Interviewer: The target is the IrrE N-terminal-like domain-containing protein: MKFVIRDLVKQLCKKYNTNNPYELADYLKINILNWDLHEEINGFYKYEKRNRFIVINNNLSPSMQRTVCAHELGHAILHTHANTPFLRKNTFFSVDKLEIEANTFAALLLIDDTTINLGDTKACIAYKNNIPVELLEFYTFY

The starting binder is: SLYVEFIEIIVKAKSVAEIVERIARLLSKFAGDPELQRLMKRLEALRGKGFSATIKVLGELAIFVNRMEKKQ

This is the structural model for those sequences.
Amino acid sequence: MKFVIRDLVKQLCKKYNTNNPYELADYLKINILNWDLHEEINGFYKYEKRNRFIVINNNLSPSMQRTVCAHELGHAILHTHANTPFLRKNTFFSVDKLEIEANTFAALLLIDDTTINLGDTKACIAYKNNIPVELLEFYTFY
Amino acid sequence: SLYVEFIEIIVKAKSVAEIVERIARLLSKFAGDPELQRLMKRLEALRGKGFSATIKVLGELAIFVNRMEKKQ
């Protein structure tokens, strides 16, 4: 599954010349909404009548909002008809296969491998890419 | 939590009609609240429409539910 997700992410980024999840959502005609959600909810993805919606918790930090957008974009592409909220308690630690795949998509999308130098720590890579360091657990170096 | 249940209804429901029914049941103990009454009337009017039409009302309901959960 990780090789399939990696190839899909590479294809998307090359096709649209961006790894910005907001720009990709726009190109793919996926609706992005910002709601004031309870802190227990990072966001969610919903599919309804051939429309795809990404709802992001407006109260998250900008870095976390971007990460949530990438995570929900993963659901929009990999799990188009599956509808599950992204809960704060499950951030980066879920054993749910669909959530793991969405985090993998987000990691592979948000980490620009051209910015990675030999010897970079996970913390350095996370800083360079403006992502939570925990997302690096889902990234595969090839 | 009440808020997580509210969000799960919105995410998992297959139609606006289902959203209306399940939210009304979830929030039944607040049925006397005038703000909830106004929001539910607006949502009920959208029963035959798609999710896009409900976005504004559901956003306002999310704020209401969050406020009510904090009062508990």

Designer: Every structure and binding change here is a computational prediction, not an observation.

Interviewer: The first round is L58I, where the binder's leucine rests against target W35. Is it an improvement?

Designer: No, it's a predicted step backward, so the start remains the running best. No reliable bound arrangement emerges. Isoleucine branches nearer the backbone and may fit the tryptophan less well.

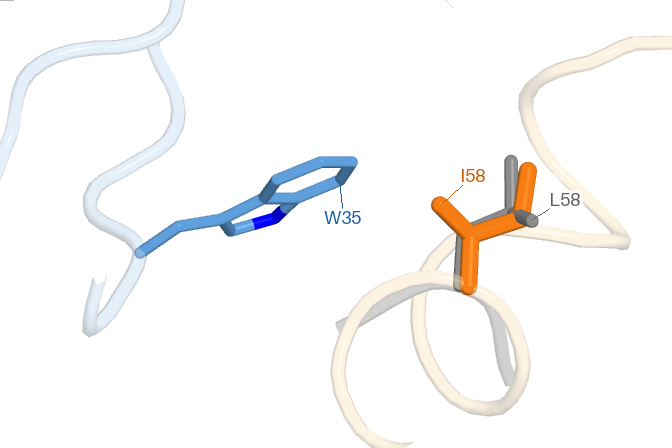
L58I beside target W35, with the old side chain gray, the new one orange and the target blue. Each close-up shows one of several predicted models, with close polar atoms joined by dashes; only those that persist from model to model count as bonds in the text.

Interviewer: In I7T+L58A, binder I7 starts against target I41 and F44, and binder L58 against target W35. Stronger or weaker?

Designer: Far weaker in the prediction, with no clear placement. Both swaps remove hydrophobic surface, a likely cost, though I can't separate their effects.

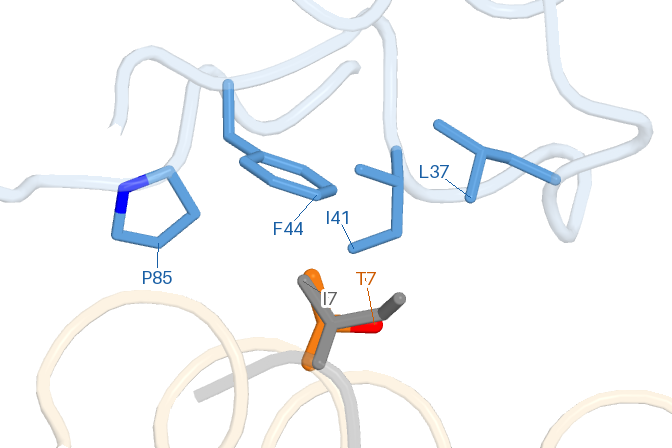
I7T with target L37, I41, F44 and P85.

Interviewer: Binder Y3 touches target L37, H38 and I41 and hydrogen-bonds to H38's backbone. Binder V11 meets target F44, N83, T84 and P85. After Y3W+V11T, how well does it bind?

Designer: The prediction is about as well as before, so neither swap stays. Tryptophan loses I41 and the hydrogen bond, while threonine loses T84. Each resembles its predecessor in shape, perhaps preserving enough contact.

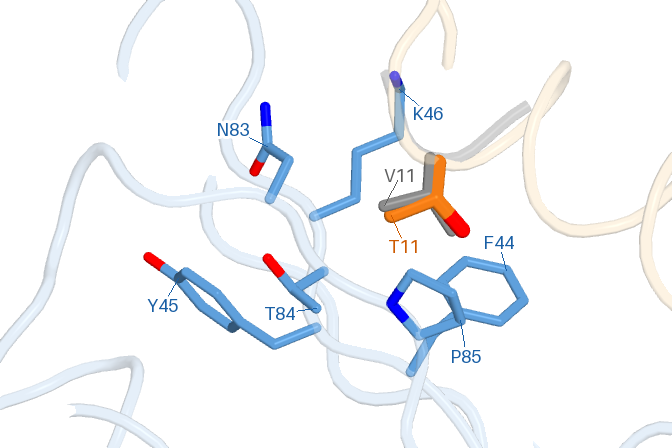
V11T with target F44, K46, N83, T84 and P85.

Interviewer: Binder V4 leans on target E40, and binder E8 grazes target P85. Does V4P+E8R improve on the running best?

Designer: No, predicted binding falls, and the binder's position becomes uncertain. Proline may disturb the first helix, but arginine could also contribute.

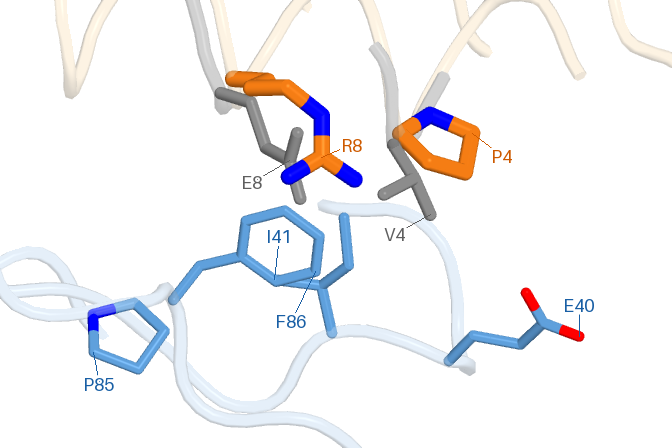
V4P+E8R with target E40, I41, P85 and F86.

Interviewer: Binder G50, in a loop, skims target E48 and K49. Binder F51 lies against target K46, E48 and F53. Is G50D+F51W stronger or weaker?

Designer: Weaker, as modelled, with no trustworthy contacts to inspect. Aspartate might repel E48, or tryptophan might be too bulky.

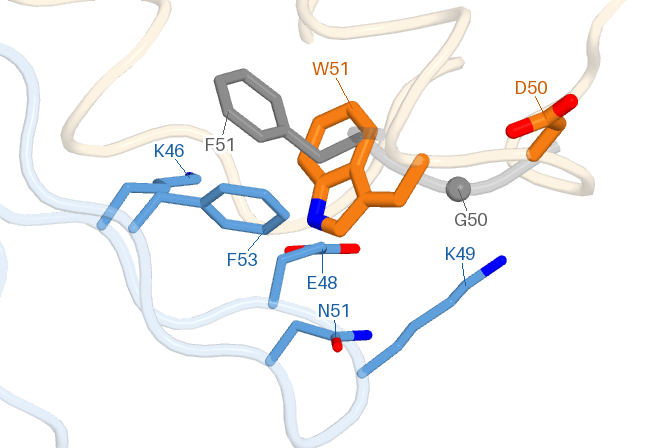
G50D+F51W with target K46, E48, K49 and F53.

Interviewer: E8M+V11L changes the binder's glutamate near target P85 and its valine against target F44 and N83 through P85. How well does that bind?

Designer: Computed binding is about unchanged, and the start stays. Methionine settles against P85, while leucine's backbone hydrogen-bonds to target N83 instead of K46. Binder A13 also loses its backbone bond to that lysine, so gains and losses may cancel.

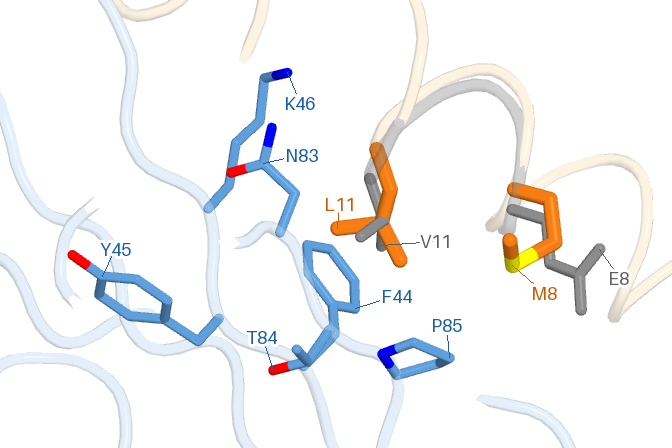
E8M+V11L with target F44, K46, N83 and P85.

Interviewer: In the fourth helix, binder I63 brushes target D36, and binder E69 sits near target E40. Is I63P+E69Q an improvement?

Designer: Yes, a predicted improvement, and it becomes the running best. Glutamine hydrogen-bonds to E40, while proline makes no lasting target contact. Relieving repulsion between the glutamates is the likely reason, though neither swap is tested alone.

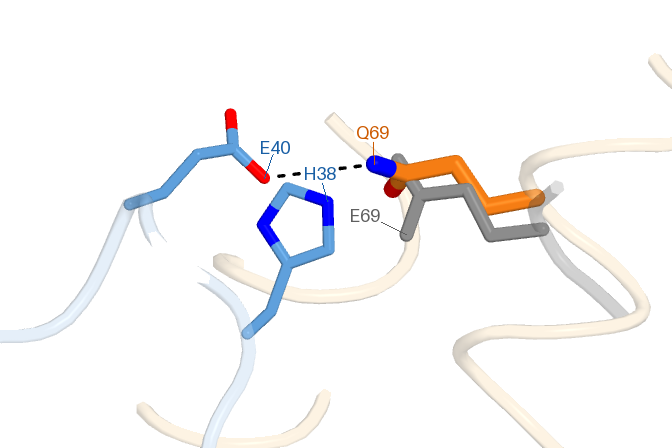
E69Q with target H38 and E40.

Interviewer: I7P replaces the binder's first-helix isoleucine against target I41 and F44. Stronger or weaker?

Designer: Weaker, by prediction. Proline keeps those partners and reaches target F86, but the binder shifts. Its S1 and Y3 lose their hydrogen bonds to target E40 and H38, possibly because proline distorts the helix.

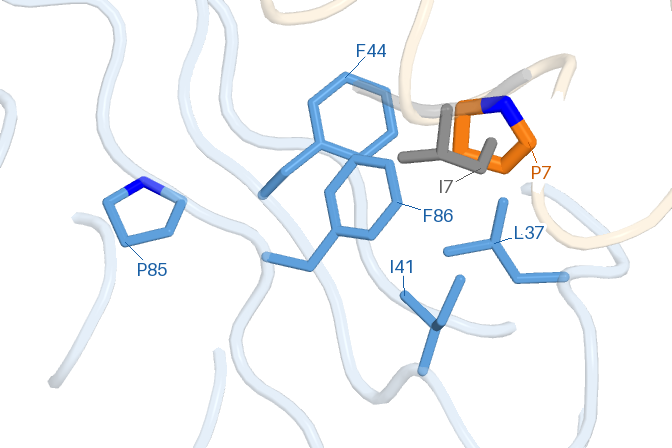
I7P with target L37, I41, F44 and F86.

Interviewer: Binder N66 only just reaches target H38. After N66Y, how well does it bind?

Designer: Less well than the running best, the model suggests. Tyrosine presses against H38 and hydrogen-bonds to it, but binder S1 and Q69 lose their bonds to target E40. Those losses may outweigh the gain.

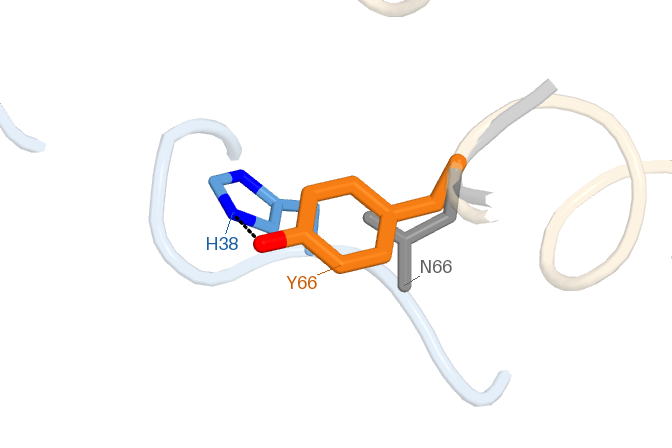
N66Y beside target H38.

Interviewer: Y3H alone replaces the binder's tyrosine against target L37, H38 and I41. Does it beat the running best?

Designer: Yes, the predicted gain is large, and the swap carries forward. Histidine hydrogen-bonds to target H38 and E40 and still touches I41. Binder N66 gains a bond to target D36's backbone, although binder Q69 loses its bond to target E40. A compact ring that can donate and accept hydrogen bonds seems to suit this polar loop better than tyrosine or tryptophan.

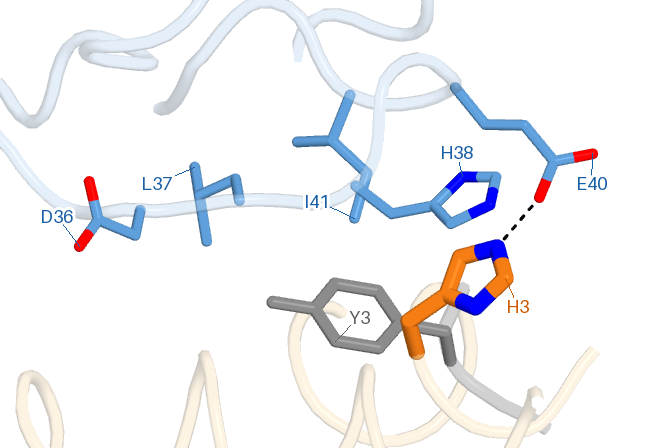
Y3H with target D36, L37, H38, E40 and I41.

Interviewer: Binder I10 now sits against target W35 and F44, and binder N66 engages target D36 and H38. Is I10Y+N66G stronger or weaker?

Designer: Predicted to be much weaker, with no convincing complex. Tyrosine may crowd the aromatic rings, while glycine removes a hydrogen-bonding side chain and may loosen its helix. Either could be responsible.

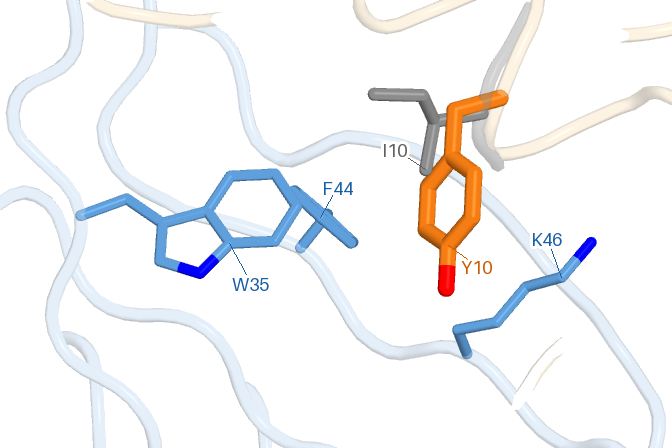
I10Y with target W35, F44 and K46.

Interviewer: How well does it bind with just V4P, replacing the binder's valine beside target E40?

Designer: Expected binding is far poorer, and the binder can't be placed reliably. Here the loss belongs to proline, which lacks a backbone amide hydrogen and may unsettle the helix beside binder H3.

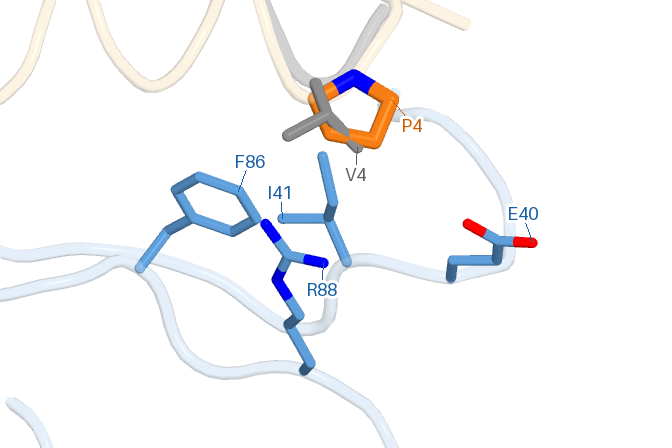
V4P with target E40, I41, F86 and R88.

Interviewer: I10G removes the binder's side chain against target W35 and F44. Is that an improvement?

Designer: No, it's a computed step backward. The backbone bond to target K46 survives, but this position no longer touches the rings, suggesting that its hydrophobic bulk matters.

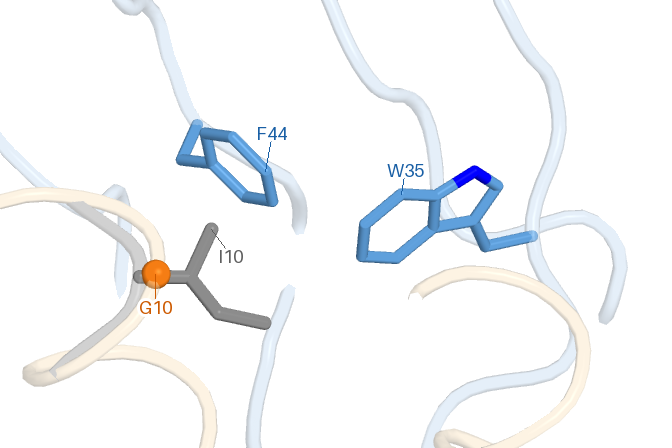
I10G with target W35 and F44.

Interviewer: F51R+L58V changes the binder's phenylalanine against target K46, E48 and F53, and its leucine against target W35. Stronger or weaker?

Designer: Far weaker in the model, with the bound arrangement unresolved. Arginine may be a poor substitute for the ring, and valine may fall short of W35, but their shares are unknown.

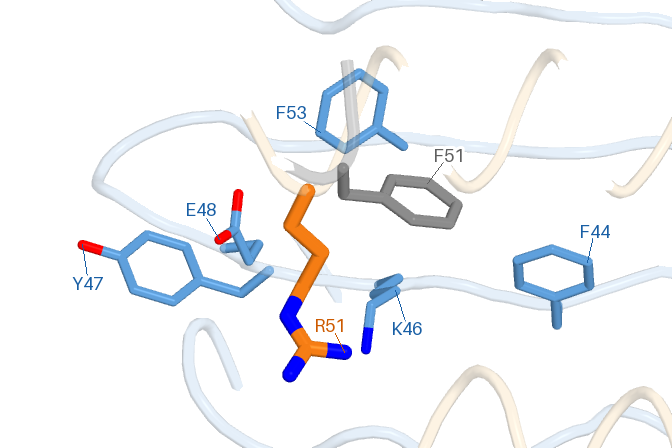
F51R, laid onto the earlier design's pose, with target F44, K46, E48 and F53.

Interviewer: Binder I55 touches target L33 and F53, while binder K70 has no consistent partner. After I55V+K70R, how well does it bind?

Designer: Better, according to the prediction, making this the running best. Valine keeps the same partners, and arginine finds no regular one. The contacts don't explain the gain, and neither swap can take sole credit.

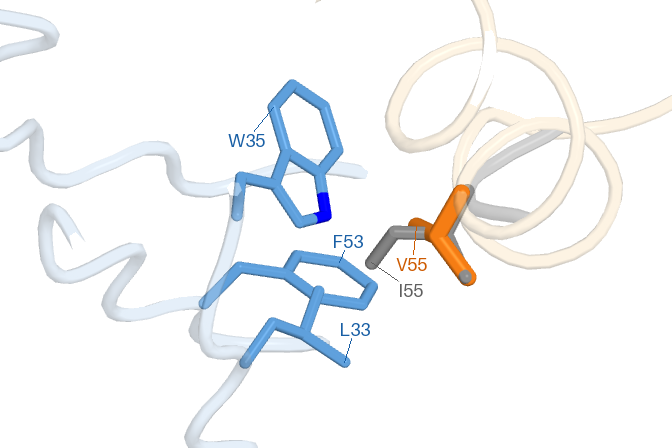
I55V with target L33, W35 and F53.

Interviewer: F51A takes away the binder's ring beside target K46, E48 and F53. Is it an improvement?

Designer: No, predicted binding drops sharply. Alanine still touches E48 and F53 but loses K46 and the backbone hydrogen bond to E48. Binder S52 also leaves target F53. The ring probably both fills this site and positions the nearby backbone.

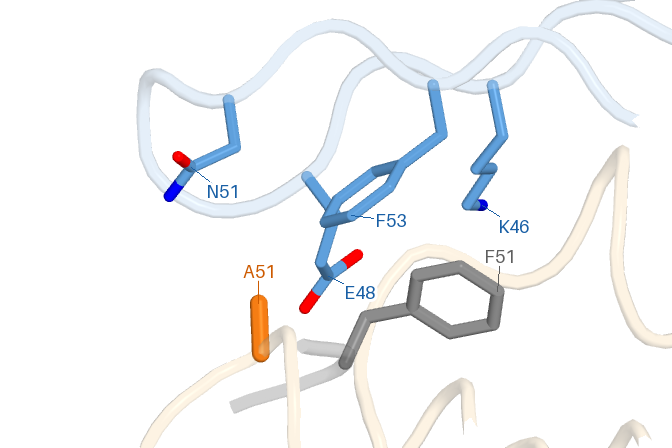
F51A with target K46, E48, N51 and F53.

Interviewer: Which design is best overall?

Designer: The one carrying Y3H+I55V+I63P+E69Q+K70R. Its predicted binding is far better than the start's, and its interface is modelled with confidence: SLHVEFIEIIVKAKSVAEIVERIARLLSKFAGDPELQRLMKRLEALRGKGFSATVKVLGELAPFVNRMQRKQ

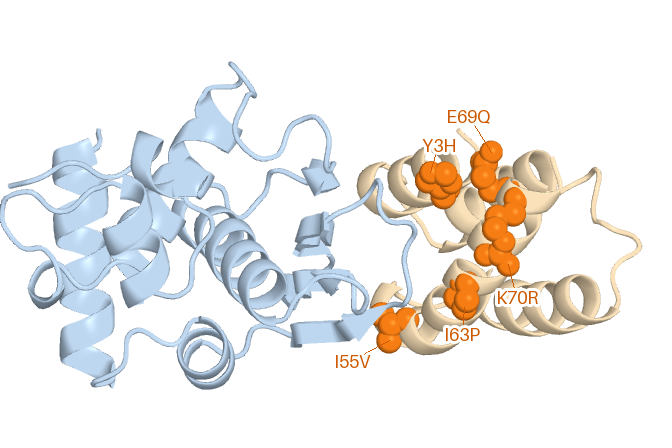
The whole final complex, with the target pale blue, the binder pale orange and side chains that differ from the start as orange spheres.

Interviewer: What does this target want from a binder?

Designer: The predictions favor hydrophobic side chains over its strands: binder I7, I10 and V11 around target F44, binder L58 against target W35, and binder V55 against target L33 and F53. They favor phenylalanine at binder position 51, along with backbone hydrogen bonds to target K46 and E48.

At the target's loop from D36 to E40, they favor modest polar side chains: binder S1, N66 and especially H3, with a neutral residue apparently preferable to glutamate at 69.

They argue against proline at binder positions 4 and 7, though it is tolerated at 63, and against stripping the side chain from 10 or 51. Tyrosine at 66 fares worse too, as does even the subtle change to isoleucine at 58.